# Mutating a nanobody against a Streptomyces canus pyridoxamine 5'-phosphate oxidase family protein

The target is a pyridoxamine 5'-phosphate oxidase family protein from Streptomyces canus, possibly a single domain of it.

Target sequence: MSRATVQLPAATRAFLARPHTAAFTTLRPDGTPHVTPVRFTFDAATGLVRVTTRAGTRKARNVLAGGPAARTALCQADGFRWVTLEGRAAVTDDPVRLAEAVRRYTDRYRAQPPAPLDLVVIEIAVDRVLSLNLR

Starting nanobody, numbered sequentially along the chain: QVKLQESGGGLVQPGGSLRLSCASSVPLFGINVIGWYRQAPGKQRELVAGISNIGRTEYADSVKGRFTISRDDAKNTVFLQMNSLTTEDTAVYYCNALTMRGGKANIYWGQGTQVTVSS

The predicted pose of the binder on its target:
């Protein structure tokens, strides 16, 4: 199965297209969860979730500490409707990938993200989707 | 404020080449990233290639090995060399600039230039 074939029903895509925060879960080195609300973007064509943040944040450090096996989960909920996107994550400071994250954030939220000198993006390759009540 | 002017689009046969130019109203070293995006009818705008002010590049998988992004700082111009064109490359191509200064990101778009690869 190709990673590029994570396909979402139309109702799921419509729900995710609405600008909303989501609960983002990473694991600390000791295996305990860290959960905070984040803004994010999802590219259905590539299956990629992007979260911009600062390099020193707990969520960024957790993903870095987990290495290539770092699993994350991100849940957008609105009342009884929700979608959870799960996948392996990596952190990058590559300028071109940062610019793409900023562009997508701006398109979704109609505002620029904060752009501190230590801006990074957490990229999540989604490989599992859970949802309920989207119809 | 950054103004961007694309040029070099046109009609080309499959297998042919085109070179797009994006002229900037400001020196390129003041722009963190310049990218080429494209949008085909009925599709979402997608990143084709990007180049940073420190020389890092990124390419969409669909164009790797066929397209090359480059910059000429003296001319304040970024180029996209497009080789081995196919009909799937038909789109409006947009230049995009991102600046990051004082904790703020700003995004600027050009007007676009049409590339048509005839079947």
């Amino acid at each position: 199965m190709s990673r590029a074939t994570v396909q979402l029903p139309a109702a799921t895509r419509a729900f995710l297209a609405r600008p909303h925060t989501a609960a983002f879960t990473t694991l600390r080195p000791d295996g305990t969860p860290h959960v905070t609300p984040v803004r994010f973007t999802f590219d259905a064509a590539t299956g990629l979730v992007r979260v911009t943040t600062r390099a020193g944040t707990r969520k960024a450090r957790n993903v870095l500490a987990g290495g290539p096996a770092a699993r994350t989960a991100l849940c957008q909920a609105d009342g009884f409707r929700w979608v959870t996107l799960e996948g392996r994550a990596a952190v990058t400071d590559d300028p071109v990938r940062l610019a793409e994250a900023v562009r997508r954030y701006t398109d979704r939220y109609r505002a620029q993200p904060p752009a501190p000198l230590d801006l990074v993006v957490i990229e999540i390759a989604v490989d599992r989707v859970l949802s309920l009540n989207l119809r | 404020q950054v103004k961007l002017q694309e040029s070099g689009g046109g009609l080309v046969q499959p297998g042919g080449s085109l070179r797009l130019s994006c002229a900037s109203s400001v020196p390129l070293f003041g722009i963190n990233v310049i990218g080429w995006y494209r949008q085909a009818p009925g599709k979402q705008r997608e990143l084709v290639a990007g180049i940073s002010n420190i020389g890092r590049t990124e390419y969409a998988d669909s164009v790797k090995g066929r397209f090359t992004i480059s910059r000429d700082d003296a001319k304040n111009t970024v180029f996209l060399q497009m080789n081995s064109l196919t009909t799937e490359d038909t789109a409006v191509y947009y230049c995009n600039a991102l600046t990051m200064r004082g904790g703020k990101a700003n995004i600027y778009w050009g007007q676009g230039t049409q590339v048509t690869v005839s079947s």

All structures and changes in binding described here come from computation, not measurement.

## Round 1: I51V and I107T

Summary for I51V with I107T: a predicted setback. In CDR2, I51 and its replacement both only graze target V96. In CDR3, I107 packs against target V102, R103 and T106, whereas the smaller, more polar threonine just brushes the first two. That lost packing is a plausible cause, though neither mutation is tested alone. The starting design remains the current lead.

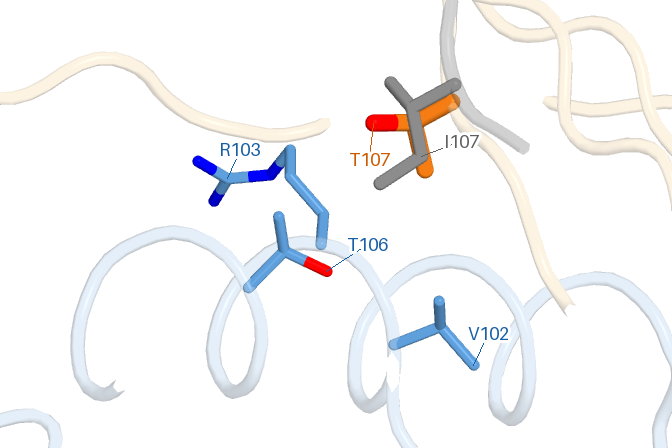
I107T near target V102, R103 and T106, with the old side chain in gray, the new one in orange and target residues in blue. These views use one predicted model apiece and draw its polar contacts as dashes; some don't hold up in repeat predictions, and the text doesn't count them.

## Round 2: L98A

The verdict on L98A is sharply reduced predicted binding. The binder's L98, in CDR3, rests on A99 and V102 of a target helix. With alanine there, no reliable binding pose emerges. This nonpolar patch probably needs a side chain large enough to cover it, and the leucine stays.

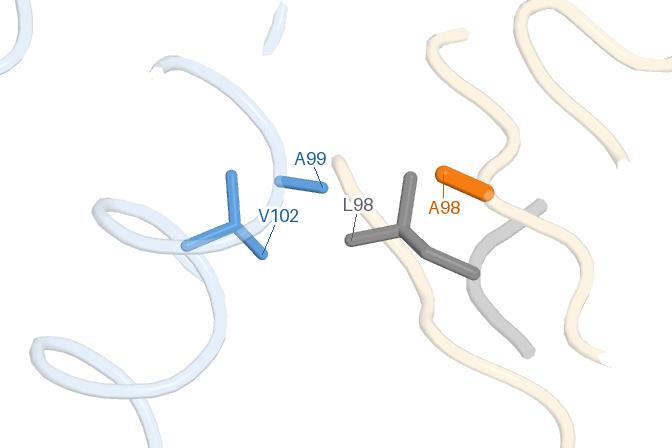
L98A beside target A99 and V102.

## Round 3: A105F

The sequence containing A105F is predicted to bind more tightly. A105, in CDR3, only skims target V102, Q112 and A115. Phenylalanine packs against V102, P113, A115 and L119, and makes a backbone hydrogen bond to Q112. The ring appears to fill a hydrophobic space between the helix and the neighbouring loop.

Elsewhere, framework residues Y37 and L47 gain packing on target E100. The binder's M100 loses touch with target L119, and its G103 loses a backbone hydrogen bond to target A115. A105F is carried forward.

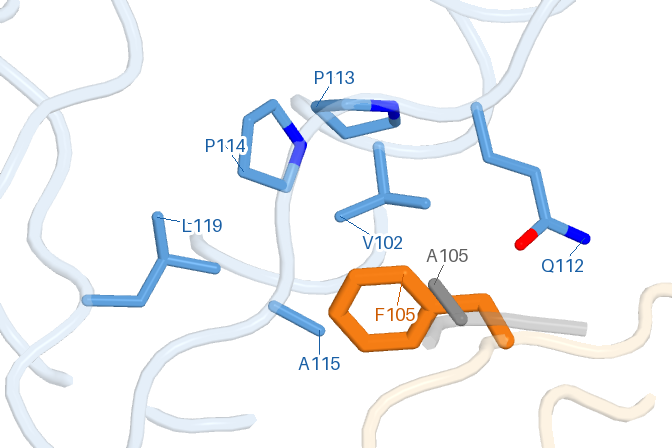
A105F among target V102, Q112, P113, P114, A115 and L119.

## Round 4: R56S

Assessed R56S; the binder is predicted to perform like the current lead. R56, in CDR2, forms a salt bridge with target D94 and leans on P95. Serine makes only glancing contact with D94, P95 and V96. The salt bridge seems to add little, perhaps because pairing the charges barely repays the cost of drawing them out of water. The lead keeps R56.

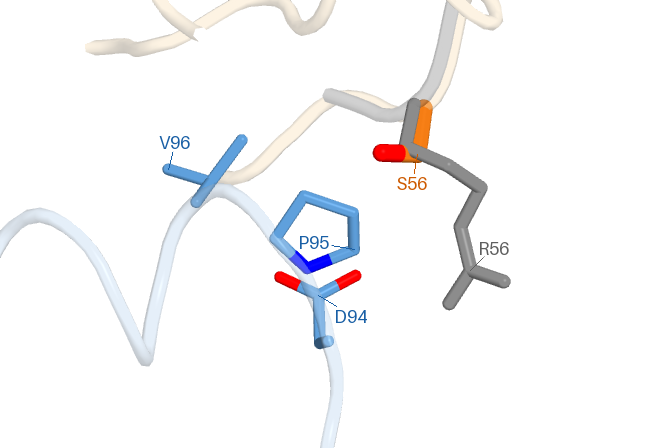
R56S near target D94, P95 and V96.

## Round 5: G50K and N96F

Summary for G50K with N96F: a large predicted setback. G50, in CDR2, lies just within reach of target V96, while the binder's N96, in CDR3, packs against target R103 and hydrogen-bonds to it. The double mutant has no dependable pose. Lysine may crowd the helix, and phenylalanine cannot make asparagine's side-chain hydrogen bonds, but this round cannot separate the effects. Both mutations are dropped.

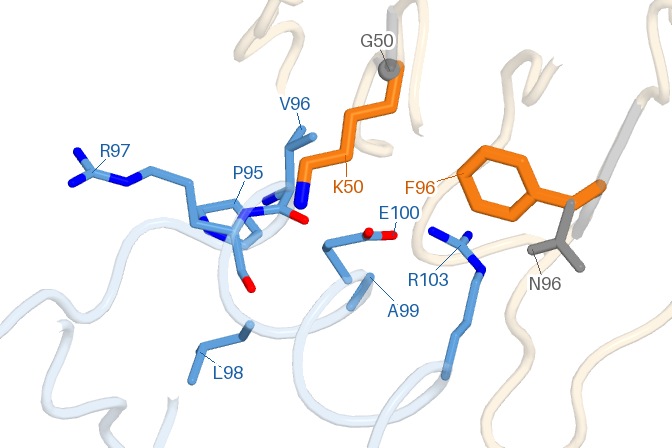
G50K and N96F, laid onto the earlier design's pose, with target P95 through E100 and R103.

## Round 6: G50N

The verdict on G50N is much weaker predicted binding. The light contact between glycine and target V96 again gives way to an uncertain pose, this time from one mutation. Together with the lysine variant, this suggests little room for a side chain here, or at least for a polar one facing valine. G50 is retained.

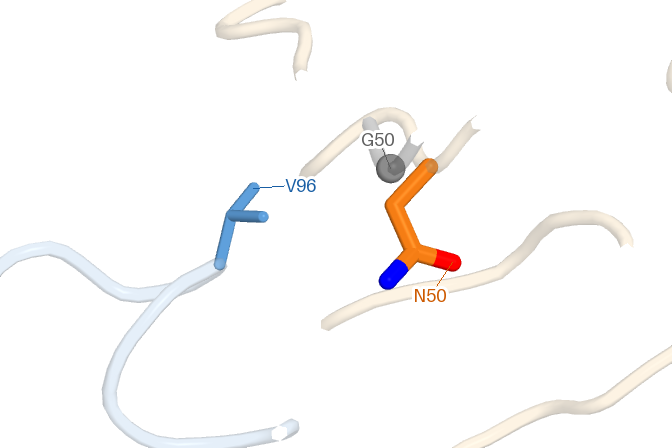
G50N next to target V96.

## Round 7: V33F

The sequence containing V33F is predicted to bind far more loosely. V33, in CDR1, nestles against target P95, V96 and A99 at the start of the helix. The phenylalanine variant cannot be placed with confidence. Both residues are hydrophobic, so size or shape is the likely problem: a ring may not fit where valine already sits snugly. The lead is unchanged.

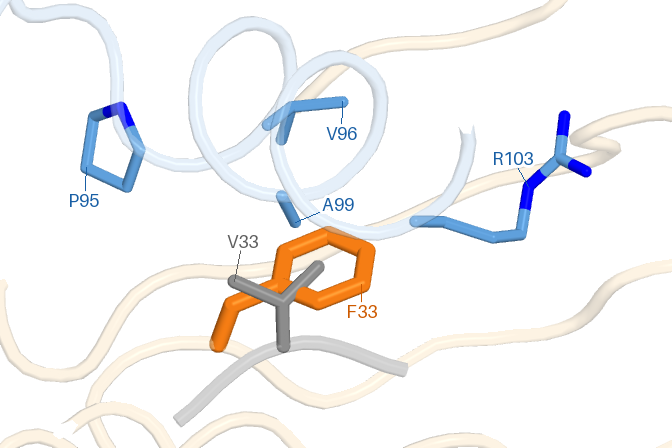
V33F with target P95, V96, A99 and R103.

## Round 8: M100R and G102R

Assessed M100R with G102R; the binder is predicted to outperform the current lead. Both positions are in CDR3. M100 only brushes target A115, whereas R100 hydrogen-bonds to the backbone of A115 and packs against A115 and L117. Arginine suits such a loop because it combines a long nonpolar stem with a tip that can donate hydrogen bonds to exposed carbonyls.

Binder position 102 has no lasting target contact as either glycine or arginine. The contacts therefore point toward R100, but its contribution is not isolated. Both mutations join the lead.

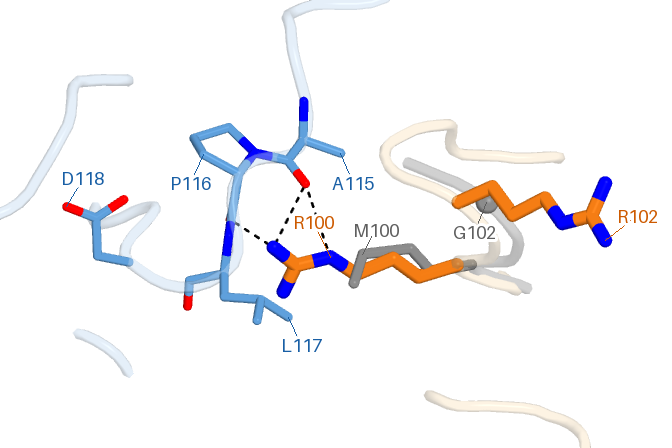
M100R and G102R near target A115, P116, L117 and D118.

## Round 9: G103N

Summary for G103N: a neutral change in predicted binding. At this CDR3 position, glycine and asparagine alike sit at the fringe of target A115. There seems to be room for a side chain, but asparagine finds no new partner. The lead keeps G103.

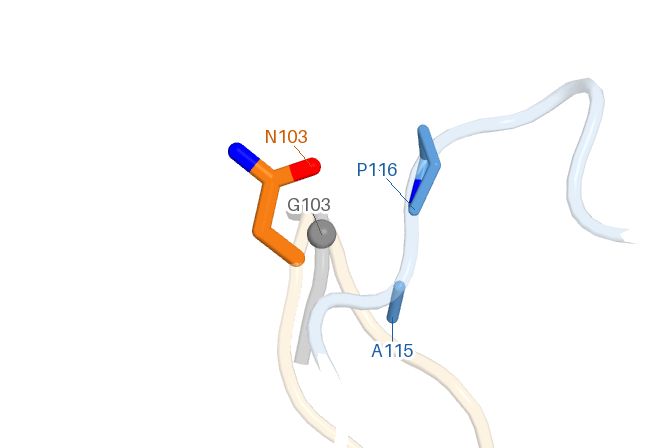
G103N beside target A115 and P116.

## Round 10: F105V

The verdict on F105V is a steep fall in predicted binding. Valine still packs on target V102 and A115, but loses phenylalanine's contacts with P113 and L119 and the backbone hydrogen bond to Q112. The binder's Y37 also stops packing on target E100. Valine is probably too short to span this space, and F105 stays.

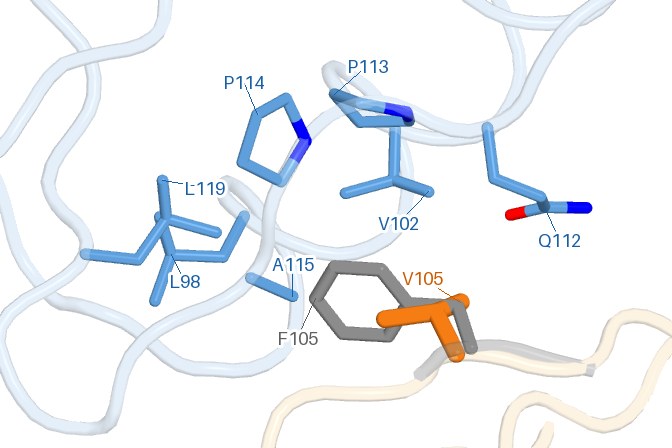
F105V among target L98, V102, Q112, P113, P114, A115 and L119.

## Round 11: F105I

The sequence containing F105I is predicted to bind much less tightly. Isoleucine preserves the hydrogen bond to target Q112 and the packing on V102 and A115, yet it too misses P113 and L119. The hydrogen bond alone therefore seems insufficient. Comparing alanine, valine, isoleucine and phenylalanine suggests that the ring's reach and broad face are what count. F105 is kept.

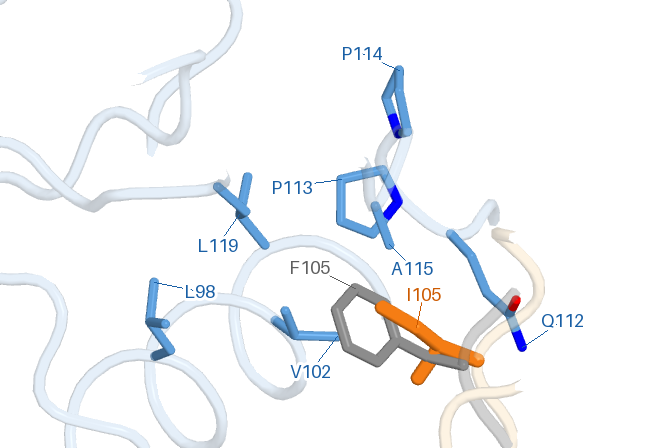
F105I among target L98, V102, Q112, P113, P114, A115 and L119.

## Round 12: L98F

Assessed L98F; the binder is predicted to surpass the current lead. Phenylalanine packs on the same target residues as leucine, A99 and V102, and the binder's F105 gains packing on target Q112. The larger side chain may cover the helix more fully and help seat the other ring, a reading consistent with the loss seen for alanine. L98F is carried forward.

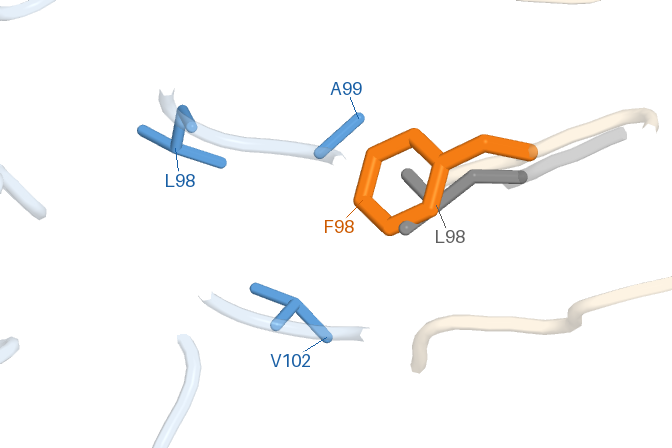
The binder's L98F with target L98, A99 and V102.

## Round 13: R56S and K104R

Summary for R56S with K104R: essentially no predicted change. S56 replaces arginine's salt bridge to target D94 with a hydrogen bond and gives up the packing on P95. In CDR3, lysine and arginine at position 104 both make only faint contact with target Q112, so this conservative swap alters little. Neither mutation is adopted.

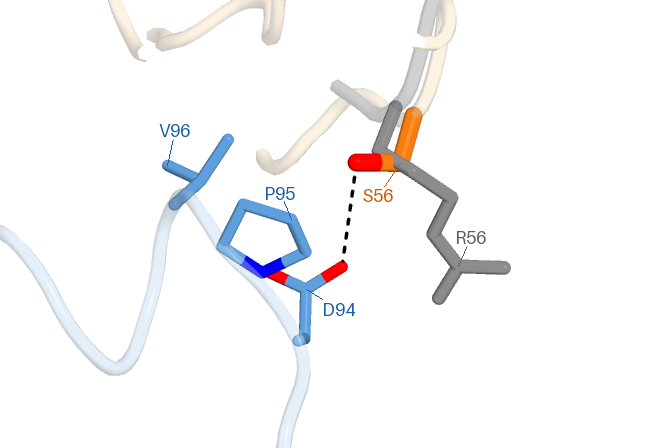
R56S with target D94, P95 and V96.

## Round 14: K104T and I107L

The verdict on K104T with I107L is about the same predicted binding. T104 grazes target A115 as well as Q112, and removing the positive charge has no evident cost in this pair. I107 now packs only on target R103, and leucine does the same. Unlike the threonine in round 1, leucine preserves hydrophobic bulk at 107, which may explain why it is tolerated. The lead stands.

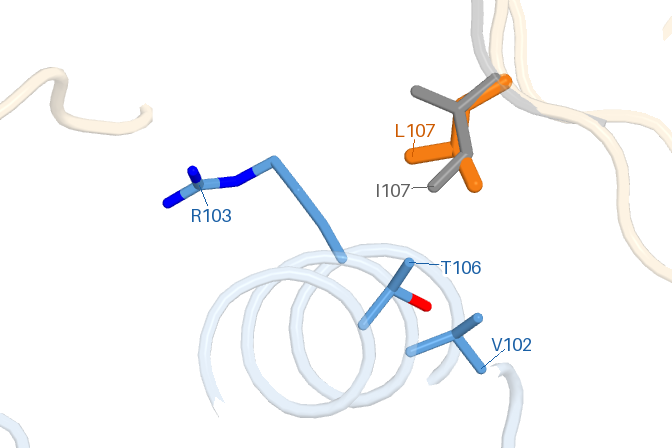
I107L near target V102, R103 and T106.

## Round 15: R56S

The sequence containing R56S is predicted to bind about as tightly as the current lead. Serine again hydrogen-bonds to target D94, in place of arginine's salt bridge and its packing on P95. This agrees with rounds 4 and 13 and suggests that the interface does not depend on that charge pair. R56 remains.

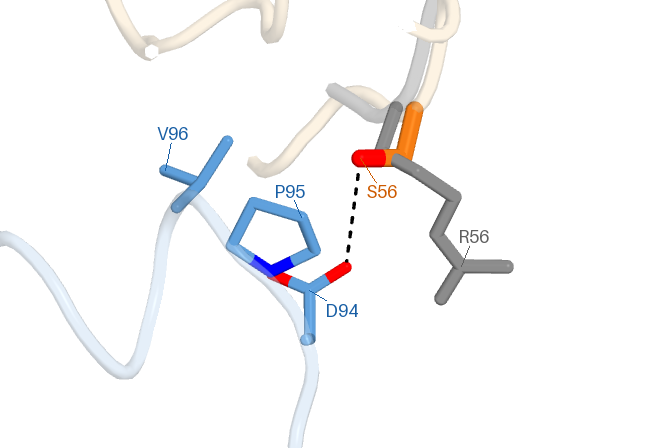
R56S beside target D94, P95 and V96.

## The resulting design

The best design is the lead from round 12, carrying L98F, M100R, G102R and A105F, all in CDR3. Its interface is modelled with confidence, and it is predicted to bind far better than the starting nanobody.

Final sequence: QVKLQESGGGLVQPGGSLRLSCASSVPLFGINVIGWYRQAPGKQRELVAGISNIGRTEYADSVKGRFTISRDDAKNTVFLQMNSLTTEDTAVYYCNAFTRRRGKFNIYWGQGTQVTVSS

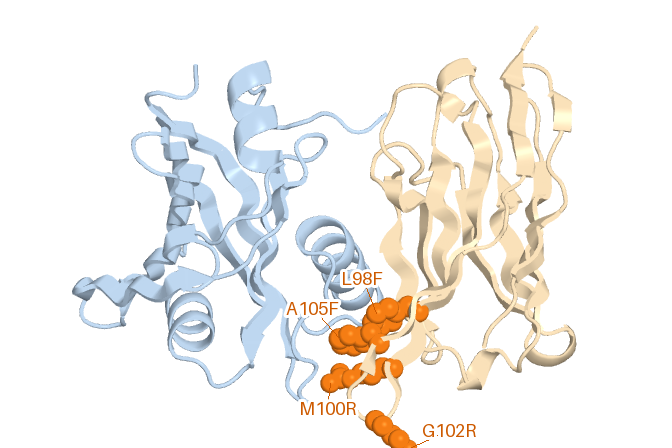
The whole final complex, with the target in pale blue, the binder in pale orange and the side chains that differ from the start as orange spheres.

## What this target wants from a binder

The predictions favor a binder that covers the target helix from P95 to R103 and reaches into the loop from Q112 to L117. Aromatic bulk is preferred at two binder positions: F98 over target A99 and V102, and F105 against target V102, Q112, A115 and L119. R100 adds hydrogen bonds to the backbone of target A115 and P116, although it was tested only alongside R102.

At the start of the helix, the predictions favor keeping the binder compact, with valine at 33 and glycine at 50. Target R103 is held by the binder's Y37, W109 and position 107, where isoleucine or leucine appears suitable. Y37 and L47 also engage target E100, and E58 forms a salt bridge with target R97, but the binder's Y37, L47, E58 and W109 were never varied. Binder positions 56, 103 and 104 tolerate the substitutions tried, without predicted gain.

The changes to avoid are shrinking the side chain at 98 or 105, putting a ring at 33 and adding a polar side chain at 50. Threonine at 107 and phenylalanine at 96 are also suspect, though each was tried only with a second mutation.